The target was a bacterial Fic family protein.

Target sequence: MGLVTTGDFVLNKATSDRLHAIVRRYEGREPGKFRGEETIARNPDVSHGRYPPPETEPGGDSLRALHAEGVAWLTEEITDVTEQALAYFLFAALQQFYFDGNKRTGRAMMNGHLMMHGIDGISVPVARRQEFDSEMAHFYLERDATRMLAFLLSCHPQNAGY

Starting nanobody, numbered sequentially along the chain: QVQLQESGGGLVQAGGSLRLSCAASGSLPSNILVGWYRQAPGKQRELVAVILQSGAFYADSVKGRFTISRDNAKNTVYLQMDSLRPEDTAVYYCNAFDPFDDDYNYWGQGTQVTVSS

Modelled complex:
Amino acid sequence: MGLVTTGDFVLNKATSDRLHAIVRRYEGREPGKFRGEETIARNPDVSHGRYPPPETEPGGDSLRALHAEGVAWLTEEITDVTEQALAYFLFAALQQFYFDGNKRTGRAMMNGHLMMHGIDGISVPVARRQEFDSEMAHFYLERDATRMLAFLLSCHPQNAGY
Amino acid sequence: QVQLQESGGGLVQAGGSLRLSCAASGSLPSNILVGWYRQAPGKQRELVAVILQSGAFYADSVKGRFTISRDNAKNTVYLQMDSLRPEDTAVYYCNAFDPFDDDYNYWGQGTQVTVSS
């Protein structure tokens, strides 16, 4: 929130950690830290869907490398800013960089990226939450982003039937 | 805020059947993914089956042998396991997960299933 208003938002780990620390202040496990950066996680219970998230090593090097490589790929191979933002959200949700709060942090990162490029943020209306749940479940279970990307685009203010 | 309790595990010979139950301490909303995962010694926890509003999803390794079902009146999800194999030996965990809300992700303590040859 404050990061966008000051013009400090950048699509990187440092920004994600600051947002995660805000989102999970006093309630989350290791706020602002990727899995492995602060404690040695035993086989973590962050799995859901068909494919488990990456395991961690002490120090968090593997997740940091994965995040940096993923962001570089997204920004280099995808030219459309809106598609970059949506792809980042799904990437973060699938990889589970934190022990908790990954979807909330990922949505904040998505919208920060949009707004810093002069594009309205995306929110899912209450009336469309069940549709979100169905499409997100498909993404997790099949690792197929096509339907979920189309759904999120349909929720953008420009496309919401105004 | 939701507690999940698994039951129905045990020792069974290959080719046999077991029915697992997952009892929830409160109502499970229909949009929540409720399912079964398993963890064999030395392996990662893996998805077995999930029940959705629109139907059920099964891991390839159990398709045709396992059936997930839900009784909303009892706040209970079942896993019927038929044609059991030694490879099905694991601790089976129940999970209730909201695809949207990070704070709604609950696990049971697990029930042991052992399939002898």

All the structures and binding outcomes here came from computation, and none was measured.

## Mutant 1: F57N + P99L

Let's begin with two binder loops. Phe57, in CDR2, lay against target Arg50, Leu141 and Glu142, while Pro99, in CDR3, met Asp133 and Met136. F57N + P99L was a predicted gain for binding, and this mutant became the template.

Asn57 hydrogen-bonded to target Arg50 and Glu142, and Leu99 reached Ala137 and Tyr140. Although some contacts elsewhere disappeared, binder Asp101 gained a salt bridge to Arg107. Removing proline may have let CDR3 settle better, but we could not separate the two changes.

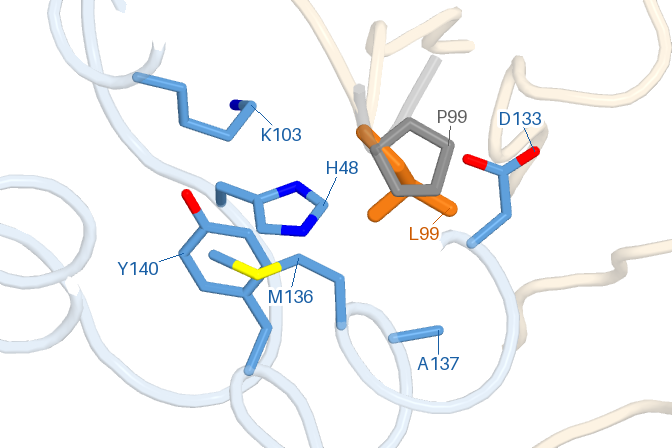
P99L near target Asp133, Met136, Ala137 and Tyr140, with the old side chain gray, the new one orange and target residues blue. Only one of the repeated predictions is pictured each time, with dashes for its possible hydrogen bonds; some don't hold up in repeat predictions, and the text doesn't count them.

## Mutant 2: L33D + D102M

Binder Leu33, in CDR1, only grazed target His48. Asp102, in CDR3, nestled against target residues 101 to 103, with hydrogen bonds to their backbone and a salt bridge to Lys103. Once L33D + D102M was made, the modelled interaction was undermined.

The binder shifted, Met102 found no lasting partner, and Asp33 sat near the like-charged target Asp133. Either the lost anchor or the repulsion could have been responsible.

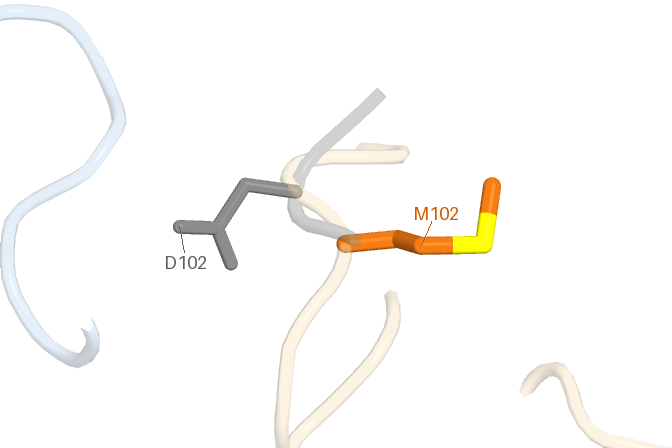
D102M, with the old binder laid onto the new pose and no target residue close enough to draw.

## Mutant 3: L52I + D103I

Binder Leu52, in CDR2, rested against target Asp133, and Asp103, in CDR3, formed salt bridges with Arg24 and Arg104. With L52I + D103I, the complex seemed more loosely bound in the prediction.

Ile52 only brushed the target, and Ile103 touched Arg24 but could not pair with its charge. Poorer packing and lost salt bridges probably both counted.

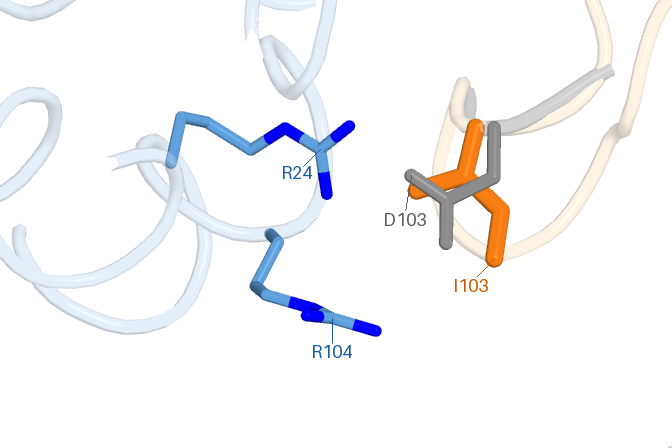
D103I, with target Arg24 and Arg104.

## Mutant 4: L52F

What about changing binder Leu52 alone, at its contact with target Asp133? Modeling suggested that, upon L52F, the binder lost affinity.

Phe52 lay against target Ser134 instead, and the binder moved, giving up framework contacts with Gly49, Arg50 and Leu141. The ring may have been too bulky for this spot.

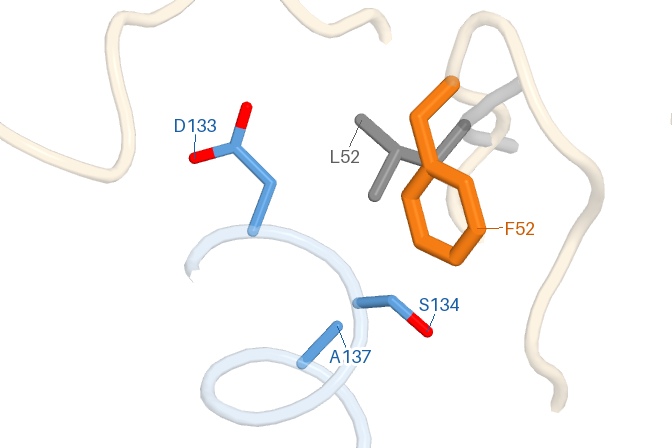
L52F, with target Asp133, Ser134 and Ala137.

## Mutant 5: S30D

Binder Ser30, in CDR1, sat at the fringe, just brushing target Gln130 and Asp133. S30D was a large predicted loss for binding.

No reliable binding arrangement emerged, so we had no contacts to inspect. Repulsion from target Asp133 was a plausible cause, though only an inference.

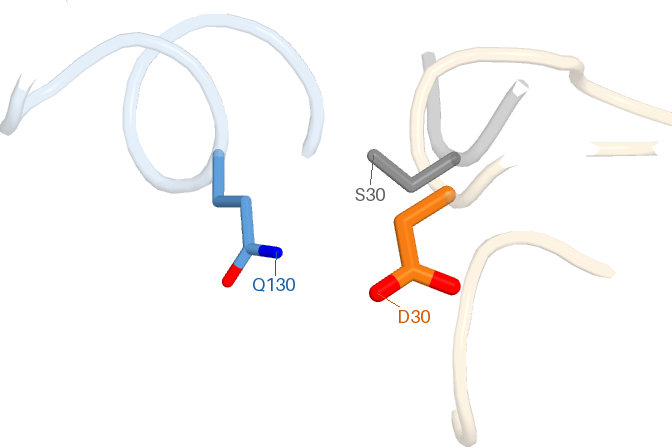
S30D near target Gln130, with the mutant laid onto the earlier design's pose.

## Mutant 6: L33P + N57L

Binder Leu33 still only grazed target His48, while Asn57 hydrogen-bonded to Arg50 and Glu142 and touched Leu141. Once L33P + N57L was made, the predicted interaction was strengthened, and this became the template.

The binder repositioned. Leu57 kept the Leu141 contact without the hydrogen bonds, and Pro33 lay lightly against Asp133. Binder Leu52 now reached Ser134, and Phe100 reached Val124. The benefit may have come from the overall reseating, with neither change isolated.

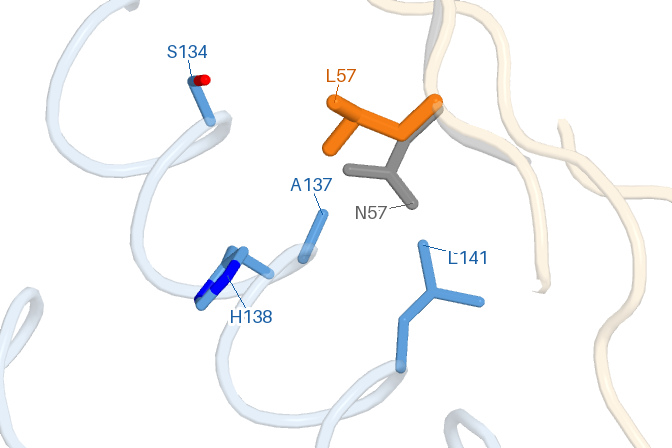
N57L near target Ser134, Ala137, His138 and Leu141, with the old binder laid onto the new pose.

## Mutant 7: D102I

Back in CDR3, binder Asp102 still held target Lys103 by both backbone and side chain. With D102I, the modelled complex seemed far more loosely bound.

Ile102 made no consistent contact. A carboxylate can accept backbone hydrogen bonds and pair with lysine, whereas isoleucine's side chain can do neither, which likely explained the drop.

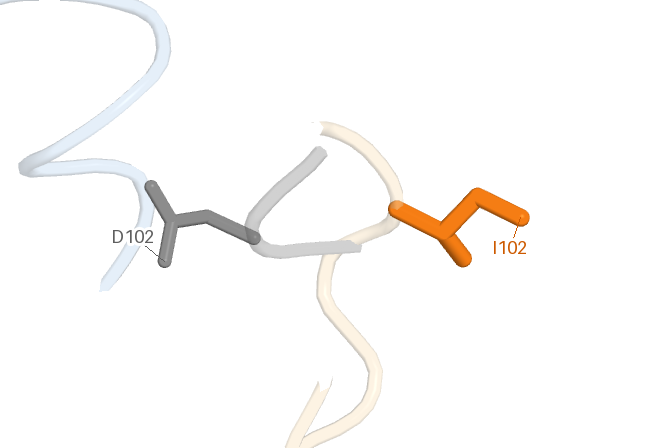
D102I, with the old binder laid onto the new pose and no target residue near enough to show.

## Mutant 8: F100N

Binder Phe100, in CDR3, sat among target Arg107, Val124, Arg129 and Phe132. Modeling suggested that, upon F100N, the binder lost affinity.

Asn100 added a hydrogen bond to Arg107 but no longer reached Val124, and binder Asp101 lost its salt bridge to Arg107. A small polar group apparently could not replace a ring filling this partly hydrophobic pocket.

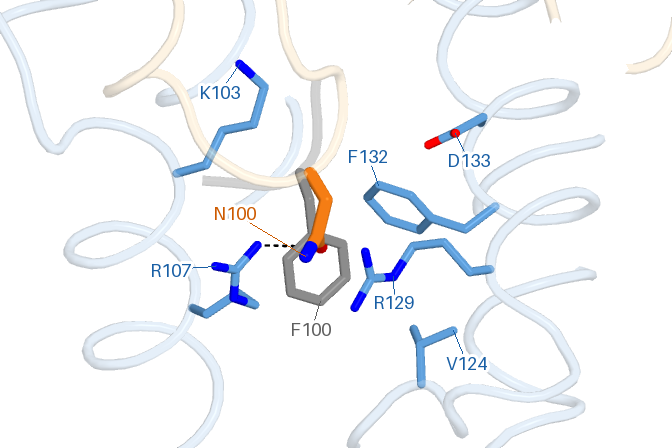
F100N, with target Arg107, Val124, Arg129 and Phe132.

## Mutant 9: D102F

Next, an aromatic ring replaced binder Asp102, the partner of target Gly101, Asn102 and Lys103. D102F was a large loss for predicted binding.

The binder could not be placed with any certainty. Like methionine and isoleucine, phenylalanine removed the carboxylate, suggesting that hydrophobic bulk was no substitute for polar anchoring here.

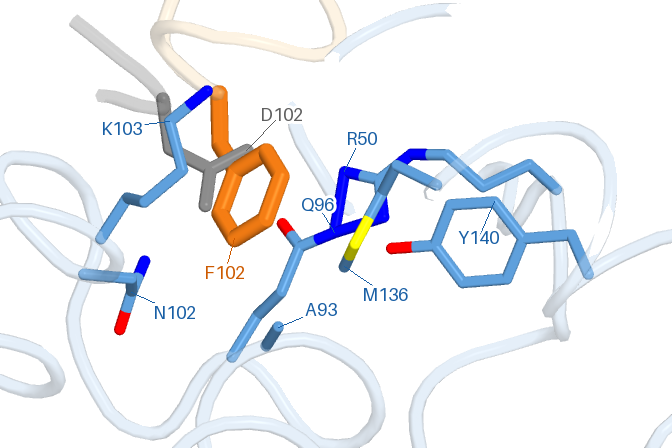
D102F, with target Gln96, Asn102, Lys103 and Tyr140.

## Mutant 10: L57K

Binder Leu57 leaned on target Leu141. Once L57K was made, the predicted interaction was preserved at about the template's level, and Leu57 stayed.

Lys57 still touched Leu141 and added a hydrogen bond to Ser134, but approached the positive Arg147. Its long aliphatic stem probably stood in for leucine, while the new bond and the repulsion may have cancelled.

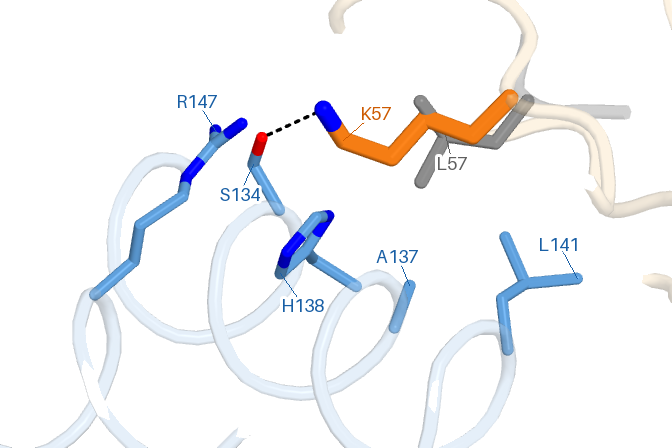
L57K, with target Ser134, Leu141 and Arg147.

## Mutant 11: L99N + D103Q

Binder Leu99 spanned target Asp133, Met136, Ala137 and Tyr140, while Asp103 paired with Arg104. With L99N + D103Q, the complex seemed more loosely bound in the model.

Asn99 hydrogen-bonded to Asp133 and, through its backbone, to Lys103, but Gln103 had no stable partner. Binder Asp101 also traded Arg107 for Arg129. Losing the charge at binder position 103 was a likely contributor, though not an isolated one.

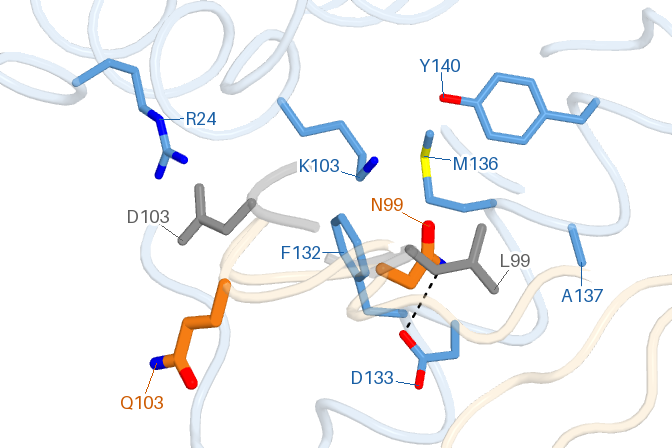
L99N + D103Q, with target Arg24, Lys103, Asp133 and Tyr140.

## Mutant 12: F97I + D101P

Both of these sites were in CDR3. Binder Phe97 had no persistent target contact, whereas Asp101 formed salt bridges with Arg104 and Arg107. Modeling suggested that, upon F97I + D101P, the binder lost a great deal of affinity.

The binder shifted, Ile97 remained out of contact, and Pro101 merely skimmed Gln96. Binder Phe100 also let go of Arg107, and Asp102 lost its Lys103 salt bridge. Proline, lacking both a charge and a backbone NH, may have disrupted the loop, although Ile97 could have contributed.

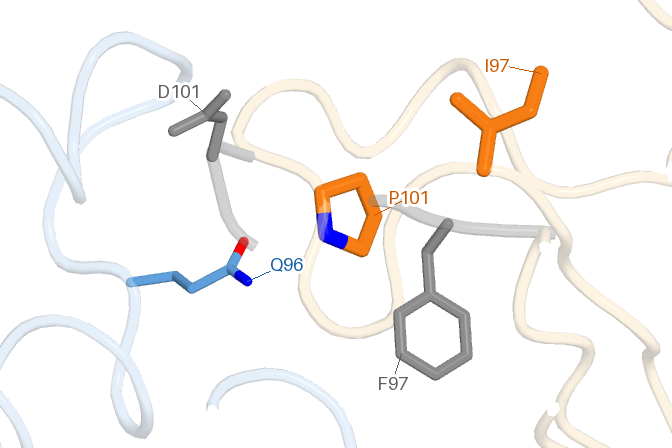
F97I + D101P near target Gln96, with the old binder laid onto the new pose.

## Mutant 13: D101R + D103Y

Binder Asp101 and Asp103 both paired with target Arg104, and Asp101 also with Arg107. D101R + D103Y was a large computed loss for binding.

No dependable pose was found. Removing both acids and bringing an arginine toward a positive patch would be expected to turn attraction into repulsion.

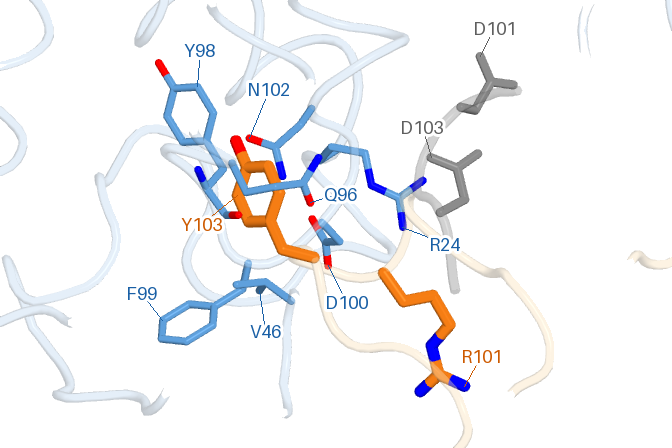
D101R + D103Y near target Arg24, Gln96 and Asp100, with the mutant laid onto the earlier design's pose.

## Mutant 14: S54T + D101L

Binder Ser54, in CDR2, lightly touched target Gln130 and Ser134, and Asp101 bridged Arg104 and Arg107. Once S54T + D101L was made, the predicted interaction was undermined.

Thr54 met Gln130 and hydrogen-bonded to Ser134, while Leu101 held Arg104 only through its backbone. The missing salt bridges probably outweighed whatever threonine added.

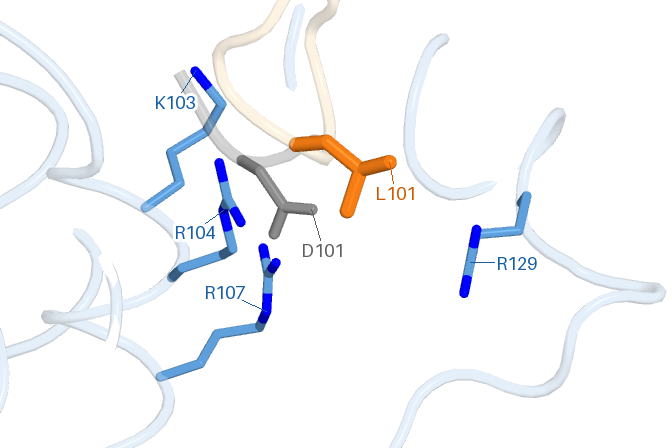
D101L, with target Lys103, Arg104, Arg107 and Arg129.

## Mutant 15: S54E

Now take binder Ser54 alone, with its slight contact with target Gln130 and Ser134. With S54E, the modelled complex seemed just as tightly bound, and the template was kept.

Glu54 lay against Gln130 but formed no salt bridge. This edge position apparently accommodated a longer, charged side chain without profiting from it.

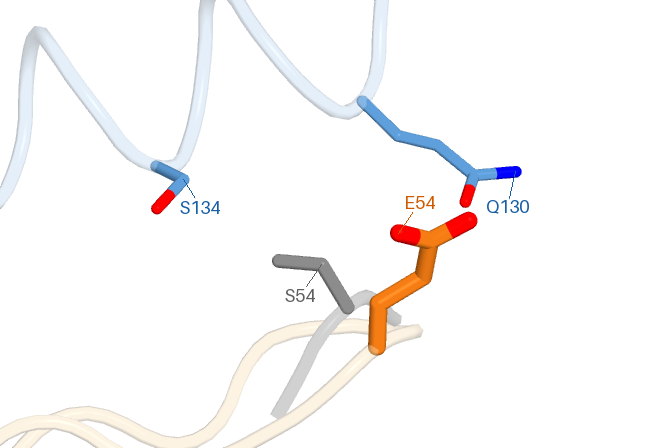
S54E, with target Gln130 and Ser134.

## Mutant 16: D103E

Here the partner of target Arg104, binder Asp103, grew by one methylene. Modeling suggested that, upon D103E, the binder retained its affinity, and the template again stood.

Glu103 kept the salt bridge, though it came near target Glu27. Alongside the isoleucine, glutamine and tyrosine mutants, this suggested that charge mattered more than exact length.

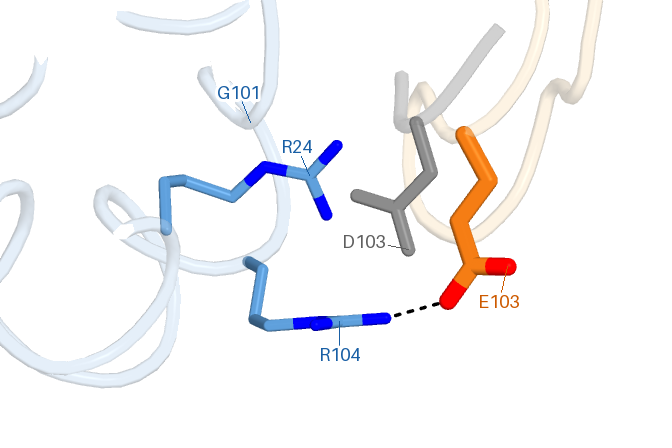
D103E, with target Arg24, Gly101 and Arg104.

## Mutant 17: L99A

Binder Leu99 covered target Asp133, Met136, Ala137 and Tyr140. L99A was a predicted gain for binding, and it became the template.

Of those contacts Ala99 kept only Asp133, but its backbone hydrogen-bonded to Lys103. Binder Asp101 gained a backbone bond to Lys103 too, and Asn105 bonded to Gln96. The smaller side chain may have let CDR3 seat more closely. Asn99 had made the same Lys103 bond, so that bond alone did not guarantee improvement.

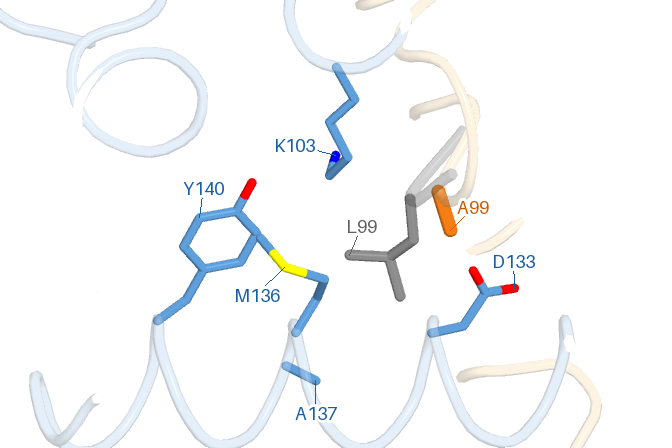
L99A, with target Lys103, Asp133, Met136, Ala137 and Tyr140.

## Mutant 18: L52G + S54M

In this template, binder Leu52 rested against target Asp133 and Ser134, and Ser54 hydrogen-bonded to Ser134. Once L52G + S54M was made, the predicted interaction was severely undermined.

Gly52 lost touch with the target, and Met54 lay against Gln130 and Ser134 without the hydrogen bond. The binder shifted, and Ala99 lost its bond to Lys103. Removing leucine's support was a plausible cause, though methionine may have shared the blame.

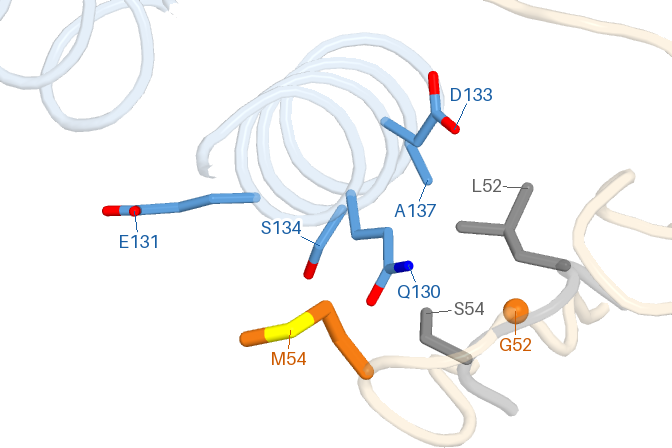
L52G + S54M, with target Gln130, Asp133, Ser134 and Ala137.

## What this target wants

The best design was mutant 17, which differed from the start by L33P + F57L + P99A. Its interface was modelled with confidence, and its predicted binding was far better than the starting nanobody's.

Final sequence: QVQLQESGGGLVQAGGSLRLSCAASGSLPSNIPVGWYRQAPGKQRELVAVILQSGALYADSVKGRFTISRDNAKNTVYLQMDSLRPEDTAVYYCNAFDAFDDDYNYWGQGTQVTVSS

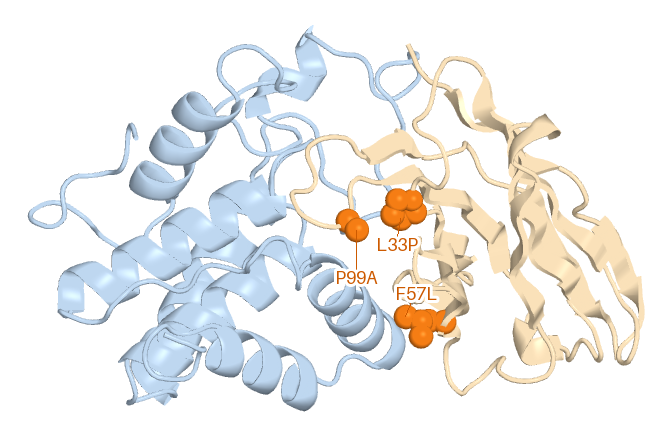
The final complex, with the target pale blue, the binder pale orange and side chains that differ from the start as orange spheres.

So what did the predictions favor? Above all, they favored an acidic CDR3 against the target's basic patch: binder Asp101 with Arg104 and Arg107, Asp102 with Lys103 and its nearby backbone, and Asp or Glu at binder position 103 with Arg104. The evidence was most direct for Asp102, since the other two acids were only removed in combination with another change. Just before them, the predictions preferred a small Ala99, and Phe100 in the pocket of target Arg107, Val124, Arg129 and Phe132.

In CDR2, they favored Leu52 against target Asp133 and Ser134, with more latitude at binder positions 54 (Ser or Glu) and 57 (Leu or Lys). Pro33 was carried along without being tested alone. The binder's framework completed the modelled interface, with Leu47 against target Tyr140 and Leu141, and Arg45 and Trp107 against Pro52.

The things to avoid, by these predictions, were stripping or reversing the CDR3 charges, putting a small polar residue in place of Phe100, reshaping Leu52, and adding acids to CDR1 near target Asp133.